# Side-chain recognition between a minibinder and a bacterial N-acetyltransferase domain

The target was a bacterial N-acetyltransferase domain-containing protein.

Target sequence: MLIREIQPEDAACFTNLVQQVEAESEFMLMEAGERKTSFEKQRQQLERLSQQENSTIFVAEDDDGQLVGYLIVIGGNVKRKKHSAYLVIGILQNYRGQGIGTALFQTLDKWGKAHHLSRLELSVVTQNVAGIALYKKRGFDIEGTKRQSLVIDGTFYDEYYMAKLL

Starting binder sequence: QSLNYKSVGDVIVIASLMYLAHNDDIEGYRELMADFREDDPESFERFRPYVEGMLEQMIARAEAAAQ

Here is the predicted structure of the unmutated complex.
Amino acid sequence: MLIREIQPEDAACFTNLVQQVEAESEFMLMEAGERKTSFEKQRQQLERLSQQENSTIFVAEDDDGQLVGYLIVIGGNVKRKKHSAYLVIGILQNYRGQGIGTALFQTLDKWGKAHHLSRLELSVVTQNVAGIALYKKRGFDIEGTKRQSLVIDGTFYDEYYMAKLL
Amino acid sequence: QSLNYKSVGDVIVIASLMYLAHNDDIEGYRELMADFREDDPESFERFRPYVEGMLEQMIARAEAAAQ
């Protein structure tokens, strides 16, 4: 298992990975955006992201070269918030419970300190017990509850605000 | 229900909107939402219920806090 920063060439595989993670409560079949014009725009978007000192995407690559997990890091874009980043994490269901989340966060901890981040933030639905356990283990604390912050198929869900100081 | 991501751009813009919502940055959210709509109107329409719903919740929270 290799943890690394995303490269522009990963664009199609990464988009497909995100769709797979999103759809795992349904089906594994996903549509990839592979038109040449769209691919070049995606490469440019990844290049712009990498030029931001406080933003990146980490990917987890298995021994076959398949992308199986991601950690999106969106750093603040104003001076007062540049020390902080918002996180979105996803891991394919068959690869959960194998320490990939821990490895992604360990890599982020090192990278974040080197890139002058001192605060990491995320939101998590209160029913995601496994995710909350992972985040607590990685040093995140619950800072609040966002009531009815999501509606999925007509059902309201609450989220925790969680944060970690580096 | 999954969001229908078709490109890296979709992923980045939605994550960036989530960031702005997390920080209650209504003006920044409106600006990014307008840029998204202009740059990729087809993708914007796919995400419209989510993107506009989140903005409505942000405005409602700000109005409640002002009382």

All structures and effects on binding were computed, and none was tested by experiment.

## 1. Position 19

The first design had phenylalanine in place of Tyr19, a helix 1 residue that lay against the target's Ile74, Gly76 and Tyr86. Compared with its parent, the starting binder, the computed outcome was negative for binding. The design could not be placed reliably on the target and was dropped. The missing hydroxyl had shown no hydrogen bond to the target, so the contacts left the loss unexplained.

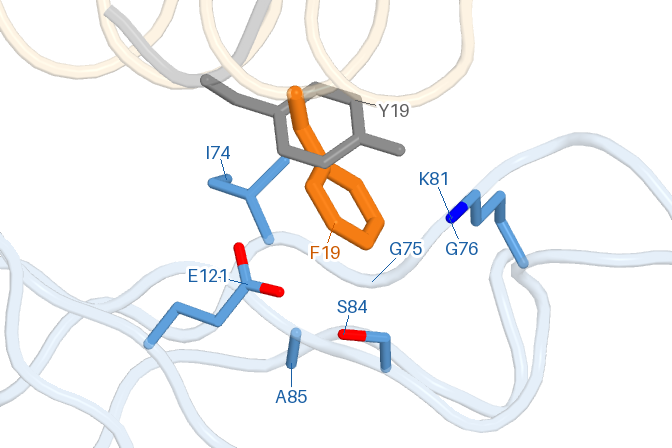
Phenylalanine (orange) in place of binder Tyr19 (gray), with target residues including Ile74, Gly76 and Glu121 in blue. Each close-up shows one of several predicted models, with close polar atoms joined by dashes; only those that persist from model to model count as bonds in the text.

## 2. Positions 5 and 57

Phenylalanine stood in place of Tyr5, and lysine in place of Gln57. Tyr5, in the N-terminal loop, had touched target Val18 and Glu22 and hydrogen-bonded through its backbone to Gln19; Gln57, in helix 3, had grazed target Gln148 and Ser149. The substitutions were predicted to reduce affinity and were discarded. No dependable binding mode emerged, and neither could be blamed alone.

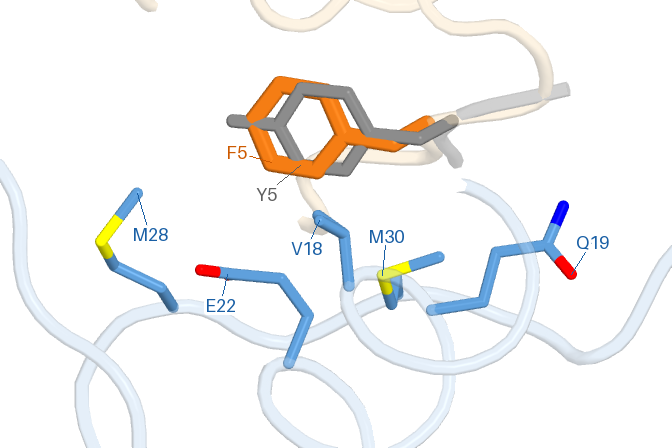
Phenylalanine in place of Tyr5, with target Val18, Gln19 and Glu22.

## 3. Positions 3 and 16

Glutamine in place of Leu3 and methionine in place of Ser16 altered residues that had only brushed target Glu22 and Ile74, respectively. With this pair, affinity was expected to decrease, and the parent stood. The binder's placement became uncertain, which such marginal contacts did not explain.

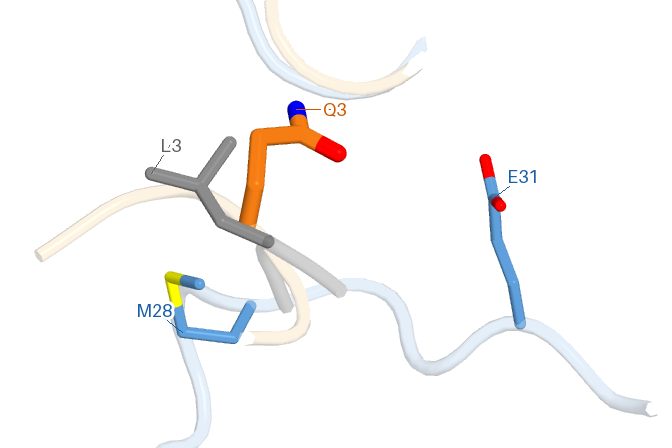
Glutamine in place of Leu3, with target Met28 and Glu31.

## 4. Positions 22 and 54

This design had tyrosine in place of His22 and arginine in place of Met54. His22, in helix 1, had sat among target Tyr86, Glu121 and Tyr161, hydrogen-bonded to Glu121; Met54, in helix 3, had made no lasting target contact. The pair was predicted to be a large improvement, and the design became the parent.

Tyr22 lost the Glu121 bond but reached target Leu122, hydrogen-bonded to the backbone of Met162, and bonded through its own backbone to Lys146. Arg54 lay against target Leu150 and formed a salt bridge with Glu159. Both longer side chains plausibly reached partners previously out of range, but the credit could not be divided.

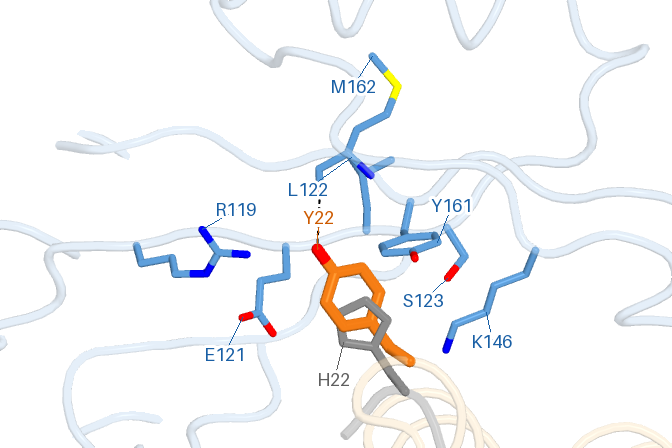
Tyrosine in place of His22, with target Glu121, Leu122, Lys146, Tyr161 and Met162.

## 5. Positions 3 and 12

Alanine went in place of Leu3, whose backbone had bonded to target Gln19, and proline in place of Ile12, which had touched target Gln45. The predicted effect was strongly unfavorable for binding, and both were dropped. No credible complex was obtained. Proline lacks the amide hydrogen that a helix relies on and may have distorted helix 1, although it was not tested alone.

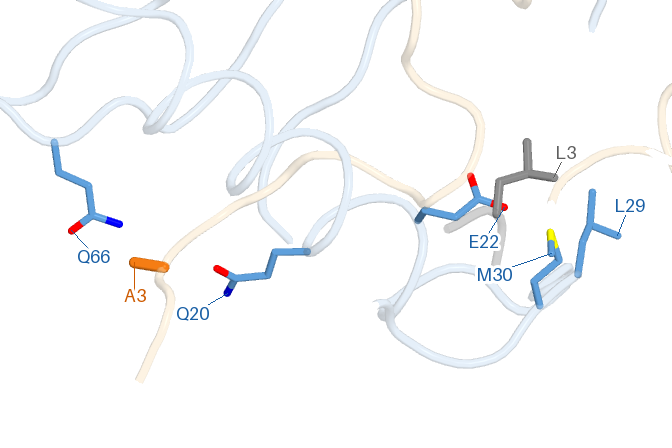
Alanine in place of Leu3, overlaid on the parent's pose, with target Glu22, Leu29 and Met30.

## 6. Positions 6, 19, 47 and 61

The design combined arginine in place of Lys6, tryptophan in place of Tyr19, leucine in place of Phe47 and glutamine in place of Arg61. On the target, the old residues had respectively met Gly33 through Arg35; Ile74, Gly76 and Tyr86; Met30, faintly; and Lys146. Against the parent, the computed outcome was negative, and none was kept.

Trp19 covered more of the target and hydrogen-bonded to its Glu121, but binder Ile12 and Ala15 lost contact with target Gln45 and Ile74. The bulky ring may have displaced helix 1, though the other substitutions could also have contributed.

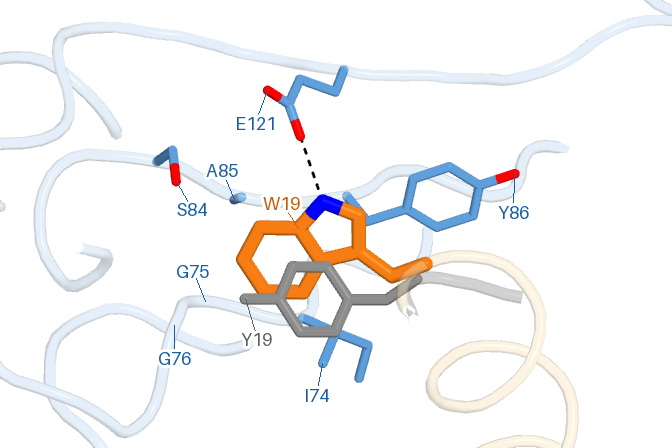
Tryptophan in place of Tyr19, with target Ile74, Ser84, Tyr86 and Glu121.

## 7. Position 54

Phenylalanine was put in place of Arg54, which had rested on target Leu150 and paired with Glu159. The substitution was predicted to reduce affinity, so arginine stayed. The ring still touched Leu150 but could form no salt bridge, and binder Tyr22 lost its backbone bond to target Lys146. This isolated change suggested that the site rewarded positive charge beyond nonpolar contact alone.

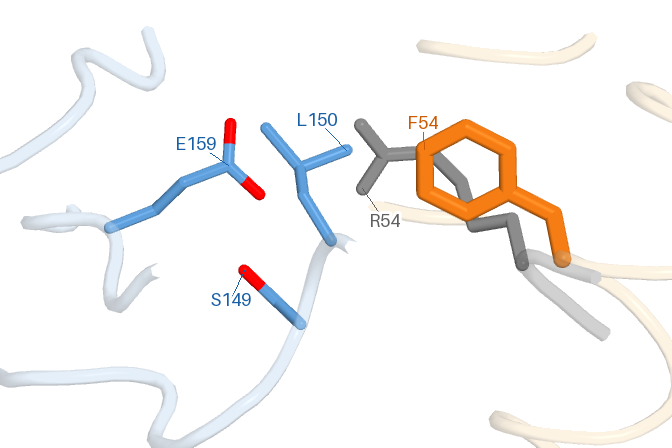
Phenylalanine in place of Arg54, with target Ser149, Leu150 and Glu159.

## 8. Position 18

Arginine stood in place of Met18, which had leaned from helix 1 onto target Tyr86 and Val88. With this change, affinity was expected to increase, and the design became the parent.

Arg18 kept both contacts, as its long aliphatic stem allows. Farther away, binder Tyr5 gained a hydrogen bond to target Glu22, while binder Asn4 lost one to the backbone of target Glu31. No new salt bridge appeared, so the benefit may have been indirect.

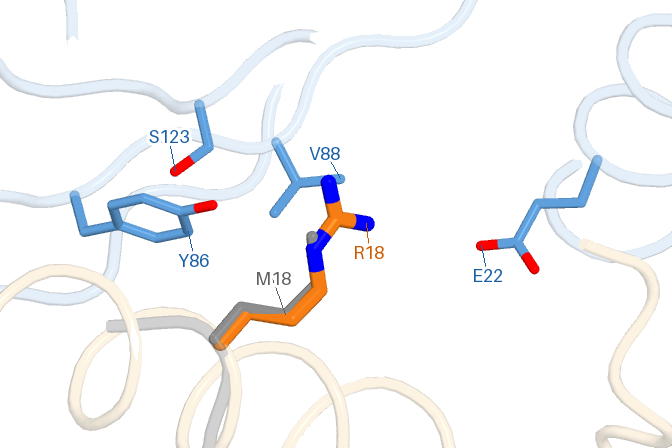
Arginine in place of Met18, with target Glu22, Tyr86, Val88 and Ser123.

## 9. Positions 11 and 19

Isoleucine in place of Val11 accompanied serine in place of Tyr19. The valine had touched target Phe14 and Val18, and the tyrosine target Ile74, Gly76 and Tyr86. The pair was predicted to be a major setback and was not retained. The binder found no well-defined position. Crowding at position 11 was a possible cause, but it could not be separated from removal of the ring.

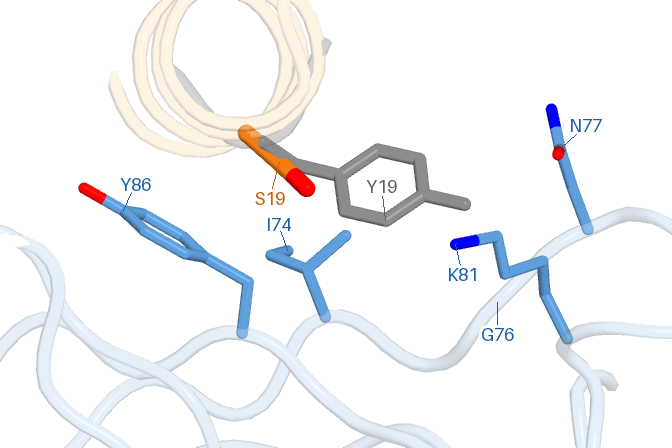
Serine in place of Tyr19, overlaid on the parent's pose, with target Ile74, Gly76 and Tyr86.

## 10. Positions 4, 6, 23 and 36

This design had aspartate in place of Asn4, glutamate in place of Lys6, histidine in place of Asn23 and tryptophan in place of Phe36. Asn4 had skimmed target Gln19, and Lys6 target Thr15 and the loop around Arg35. Asn23 had hydrogen-bonded to target Lys81, while Phe36 had no regular partner. The predicted effect was favorable for binding, and all four entered the parent.

Glu6 hydrogen-bonded to the backbone of target Lys36 and Thr37, and His23 bonded to target Lys81 and Glu121. A carboxylate can accept bonds from backbone amides, as lysine's side chain cannot. This may have helped, although no substitution was isolated.

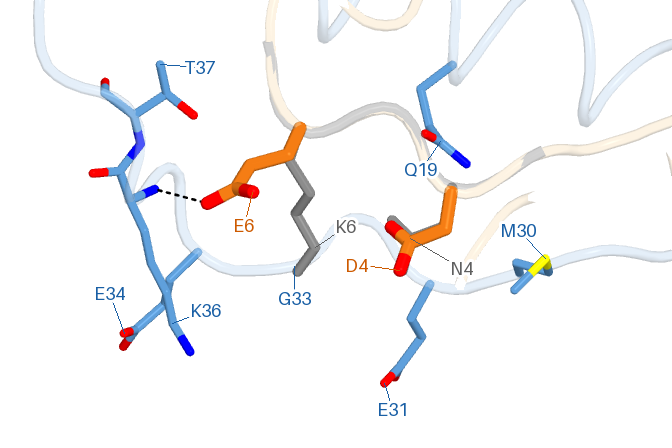
Glutamate in place of Lys6 and aspartate in place of Asn4, with target Gln19, Glu31, Lys36 and Thr37.

## 11. Positions 9 and 21

Asparagine went in place of Gly9 and lysine in place of Ala21, helix 1 residues whose backbones had bonded to target Gln45 and Lys146, respectively. Relative to the parent, the computed outcome was negative, and both were set aside.

Lys21 bonded to target Ser149 and paired with Glu159, but binder Arg54 lost its own bridge to that glutamate, suggesting competition for one partner. Asn9 added contact with target Gln45, while binder Glu6 lost its bonds to the target's backbone.

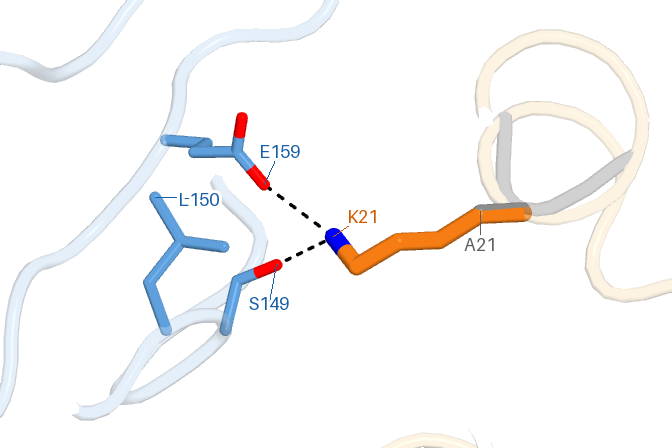
Lysine in place of Ala21, with target Ser149, Leu150 and Glu159.

## 12. Positions 6 and 22

Arginine stood in place of Glu6, which had held target Lys36 and Thr37, and glutamate in place of Tyr22, which had nestled among target Tyr86, Glu121, Leu122 and Tyr161. The substitutions were predicted to reduce affinity greatly and were rejected.

The binder shifted: Glu22 paired with target Lys82, Arg6 made a main-chain bond to target Glu31, and salt bridges to target Lys146 and Glu159 vanished. A carboxylate was probably ill suited to an aromatic site already containing a glutamate, though the charge reversal at position 6 may also have mattered.

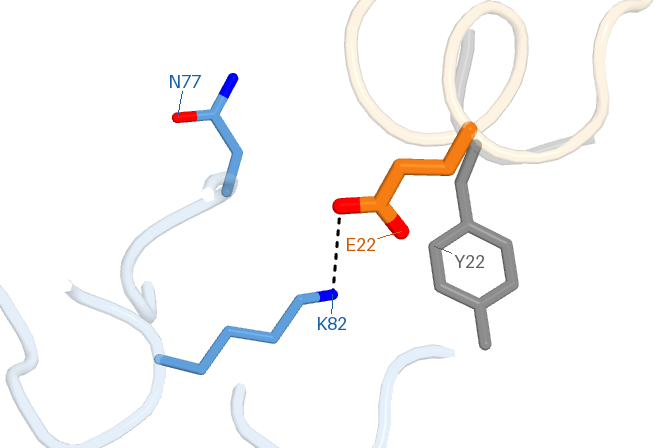
Glutamate in place of Tyr22, with the parent overlaid on the new pose beside target Asn77 and Lys82.

## 13. Positions 6 and 9

Lysine in place of Glu6 and alanine in place of Gly9 changed the hydrogen-bonding partners of the target's Lys36–Thr37 backbone and Gln45. With these, affinity was expected to fall sharply, and the parent remained.

Lys6 bonded only through its backbone to target Thr37, and Ala9 touched target Gln45 without the former hydrogen bond. Binder Val8 also left target Phe14. Earlier parents had carried lysine at position 6, which cast some suspicion on the added methyl group at position 9.

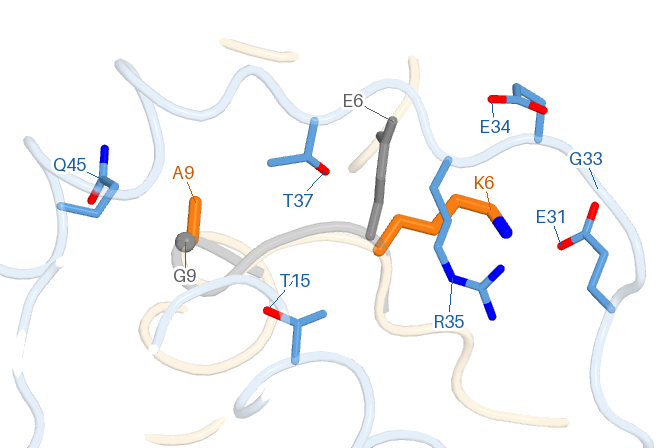
Lysine in place of Glu6 and alanine in place of Gly9, with target Arg35, Thr37 and Gln45.

## 14. Positions 22 and 39

Histidine returned in place of Tyr22, which had bonded to the backbone of target Met162, and glutamate went in place of Asp39, an unengaged helix 2 residue. The pair was predicted to make little difference, and the parent was kept.

His22 retained the same packing neighbors and hydrogen-bonded to target Ser123, while Glu39 paired with target Arg48. Either ring might therefore serve at position 22, unless the new salt bridge masked a loss.

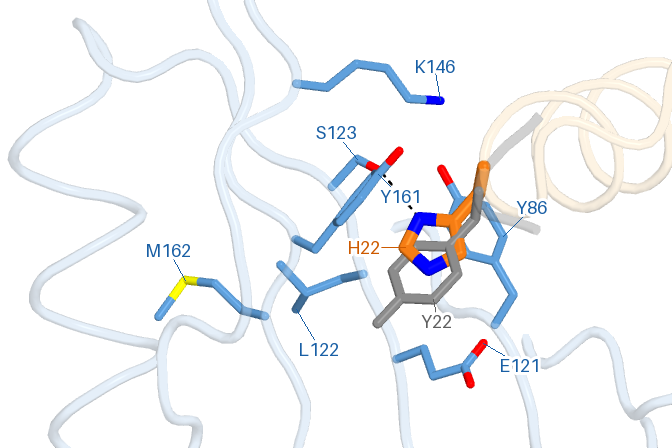
Histidine in place of Tyr22, with target Tyr86, Glu121, Ser123 and Tyr161.

## 15. Positions 2, 3, 8 and 18

The design carried glutamate in place of Ser2, valine in place of Leu3, isoleucine in place of Val8 and valine in place of Arg18. Ser2 had been peripheral, Leu3 had bonded through its backbone to target Gln19, and Arg18 had touched target Tyr86. Val8 had fitted among target Ala11, Phe14 and Leu46, its backbone bonded to Thr15 and Gln42.

The predicted effect was strongly unfavorable, and none was adopted. No trustworthy arrangement was found. Isoleucine may have overfilled the valine's site, but four simultaneous changes left the cause open.

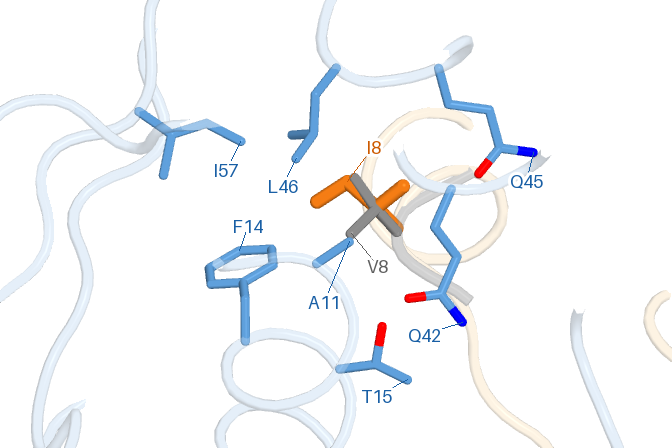
Isoleucine in place of Val8, with target Ala11, Phe14, Gln42 and Leu46.

## 16. Position 11

Glutamine was put in place of Val11, which had rested against target Phe14 and Val18. Compared with the parent, the computed outcome was strongly negative, and valine stayed.

Gln11 touched the same residues, but binder Glu6 lost its hold on target Lys36 and Thr37. A new salt bridge from binder Asp40 to target Arg35 did not compensate. Pressing a longer, polar side chain onto a hydrophobic patch probably cost hydration and disturbed the neighboring loop.

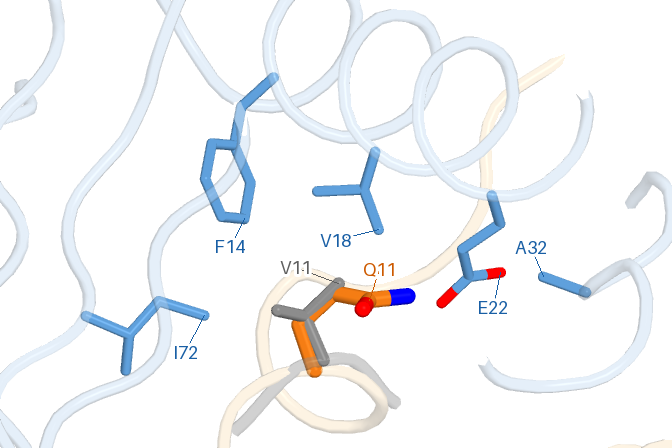
Glutamine in place of Val11, with target Phe14, Val18 and Ile72.

## 17. Positions 19 and 47

Serine in place of Tyr19 was now combined with leucine in place of Phe47. The tyrosine had covered target Ile74, Gly76 and Tyr86; the phenylalanine, in helix 3, had no persistent target contact. The pair was predicted to be an improvement, and the design became the parent.

Ser19 touched only target Tyr86, Leu47 stayed unengaged, and binder Ser2 gained contact with target Glu22. These contacts did not readily explain the gain. The ring at position 19 appeared dispensable here, which pointed toward Ile11 as the likelier problem in design 9.

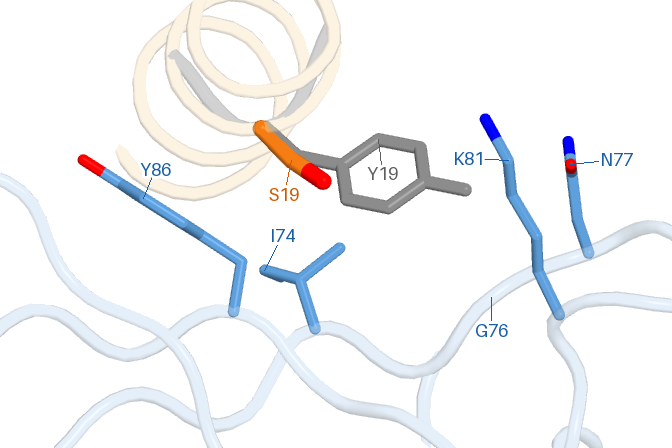
Serine in place of Tyr19, with target Ile74, Gly76 and Tyr86.

## 18. Positions 5 and 21

Glutamine went in place of Tyr5, and serine in place of Ala21. Tyr5 had lain across target Val18, Gln19 and Glu22, hydrogen-bonding to Glu22 and, through its backbone, to Gln19 and Arg35. The backbone of Ala21 had bonded to target Lys146. The substitutions were predicted to reduce affinity greatly and were discarded.

Ser21 kept its bond, but the binder shifted and Gln5 merely grazed target Phe39. Losing the ring probably unmoored the N-terminal loop, although a contribution from serine was not excluded.

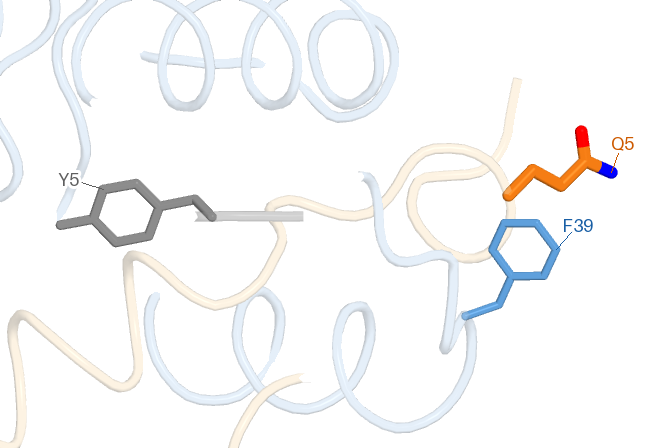
Glutamine in place of Tyr5, with the parent overlaid on the new pose beside target Phe39.

## What the predictions favored

Design 17 was the best overall and was predicted to bind far better than the starting binder. It had accumulated Asp4, Glu6, Arg18, Ser19, Tyr22, His23, Trp36, Leu47 and Arg54, and its interface was modeled with confidence.

Final binder sequence: QSLDYESVGDVIVIASLRSLAYHDDIEGYRELMADWREDDPESFERLRPYVEGRLEQMIARAEAAAQ

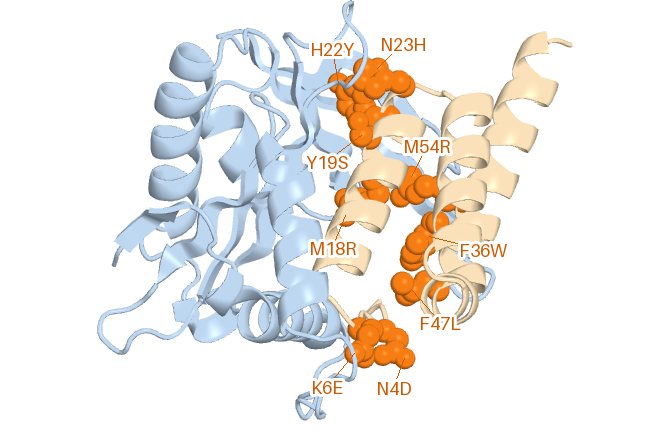
The final complex, with the target pale blue, the binder pale orange and side chains that differ from the start as orange spheres.

The modeled interface rested mainly on the binder's N-terminal loop and helix 1. In the loop, the predictions favored tyrosine at position 5, against target Val18 and Glu22, and a carboxylate at position 6, facing the backbone of target Lys36 and Thr37. Early in the helix they favored glycine at position 9 and compact nonpolar residues at 8 and 11, around target Phe14.

Farther along, the preferred designs had arginine at position 18, a polar aromatic ring at 22 beside target Tyr86 and Tyr161, and a hydrogen-bonding residue at 23. Position 19 could be as small as serine, at least alongside binder Leu47. In helix 3, arginine at 54 suited target Leu150 and Glu159.

The clearest things to avoid, each tested alone, were glutamine at position 11 and phenylalanine at 19 or 54. Combined substitutions also argued, less directly, against replacing Tyr5, proline within helix 1, extra bulk at 8, 9 or 11, an acid at 22, and a second cation competing for target Glu159. Added contacts often brought no predicted benefit when established ones were lost in exchange.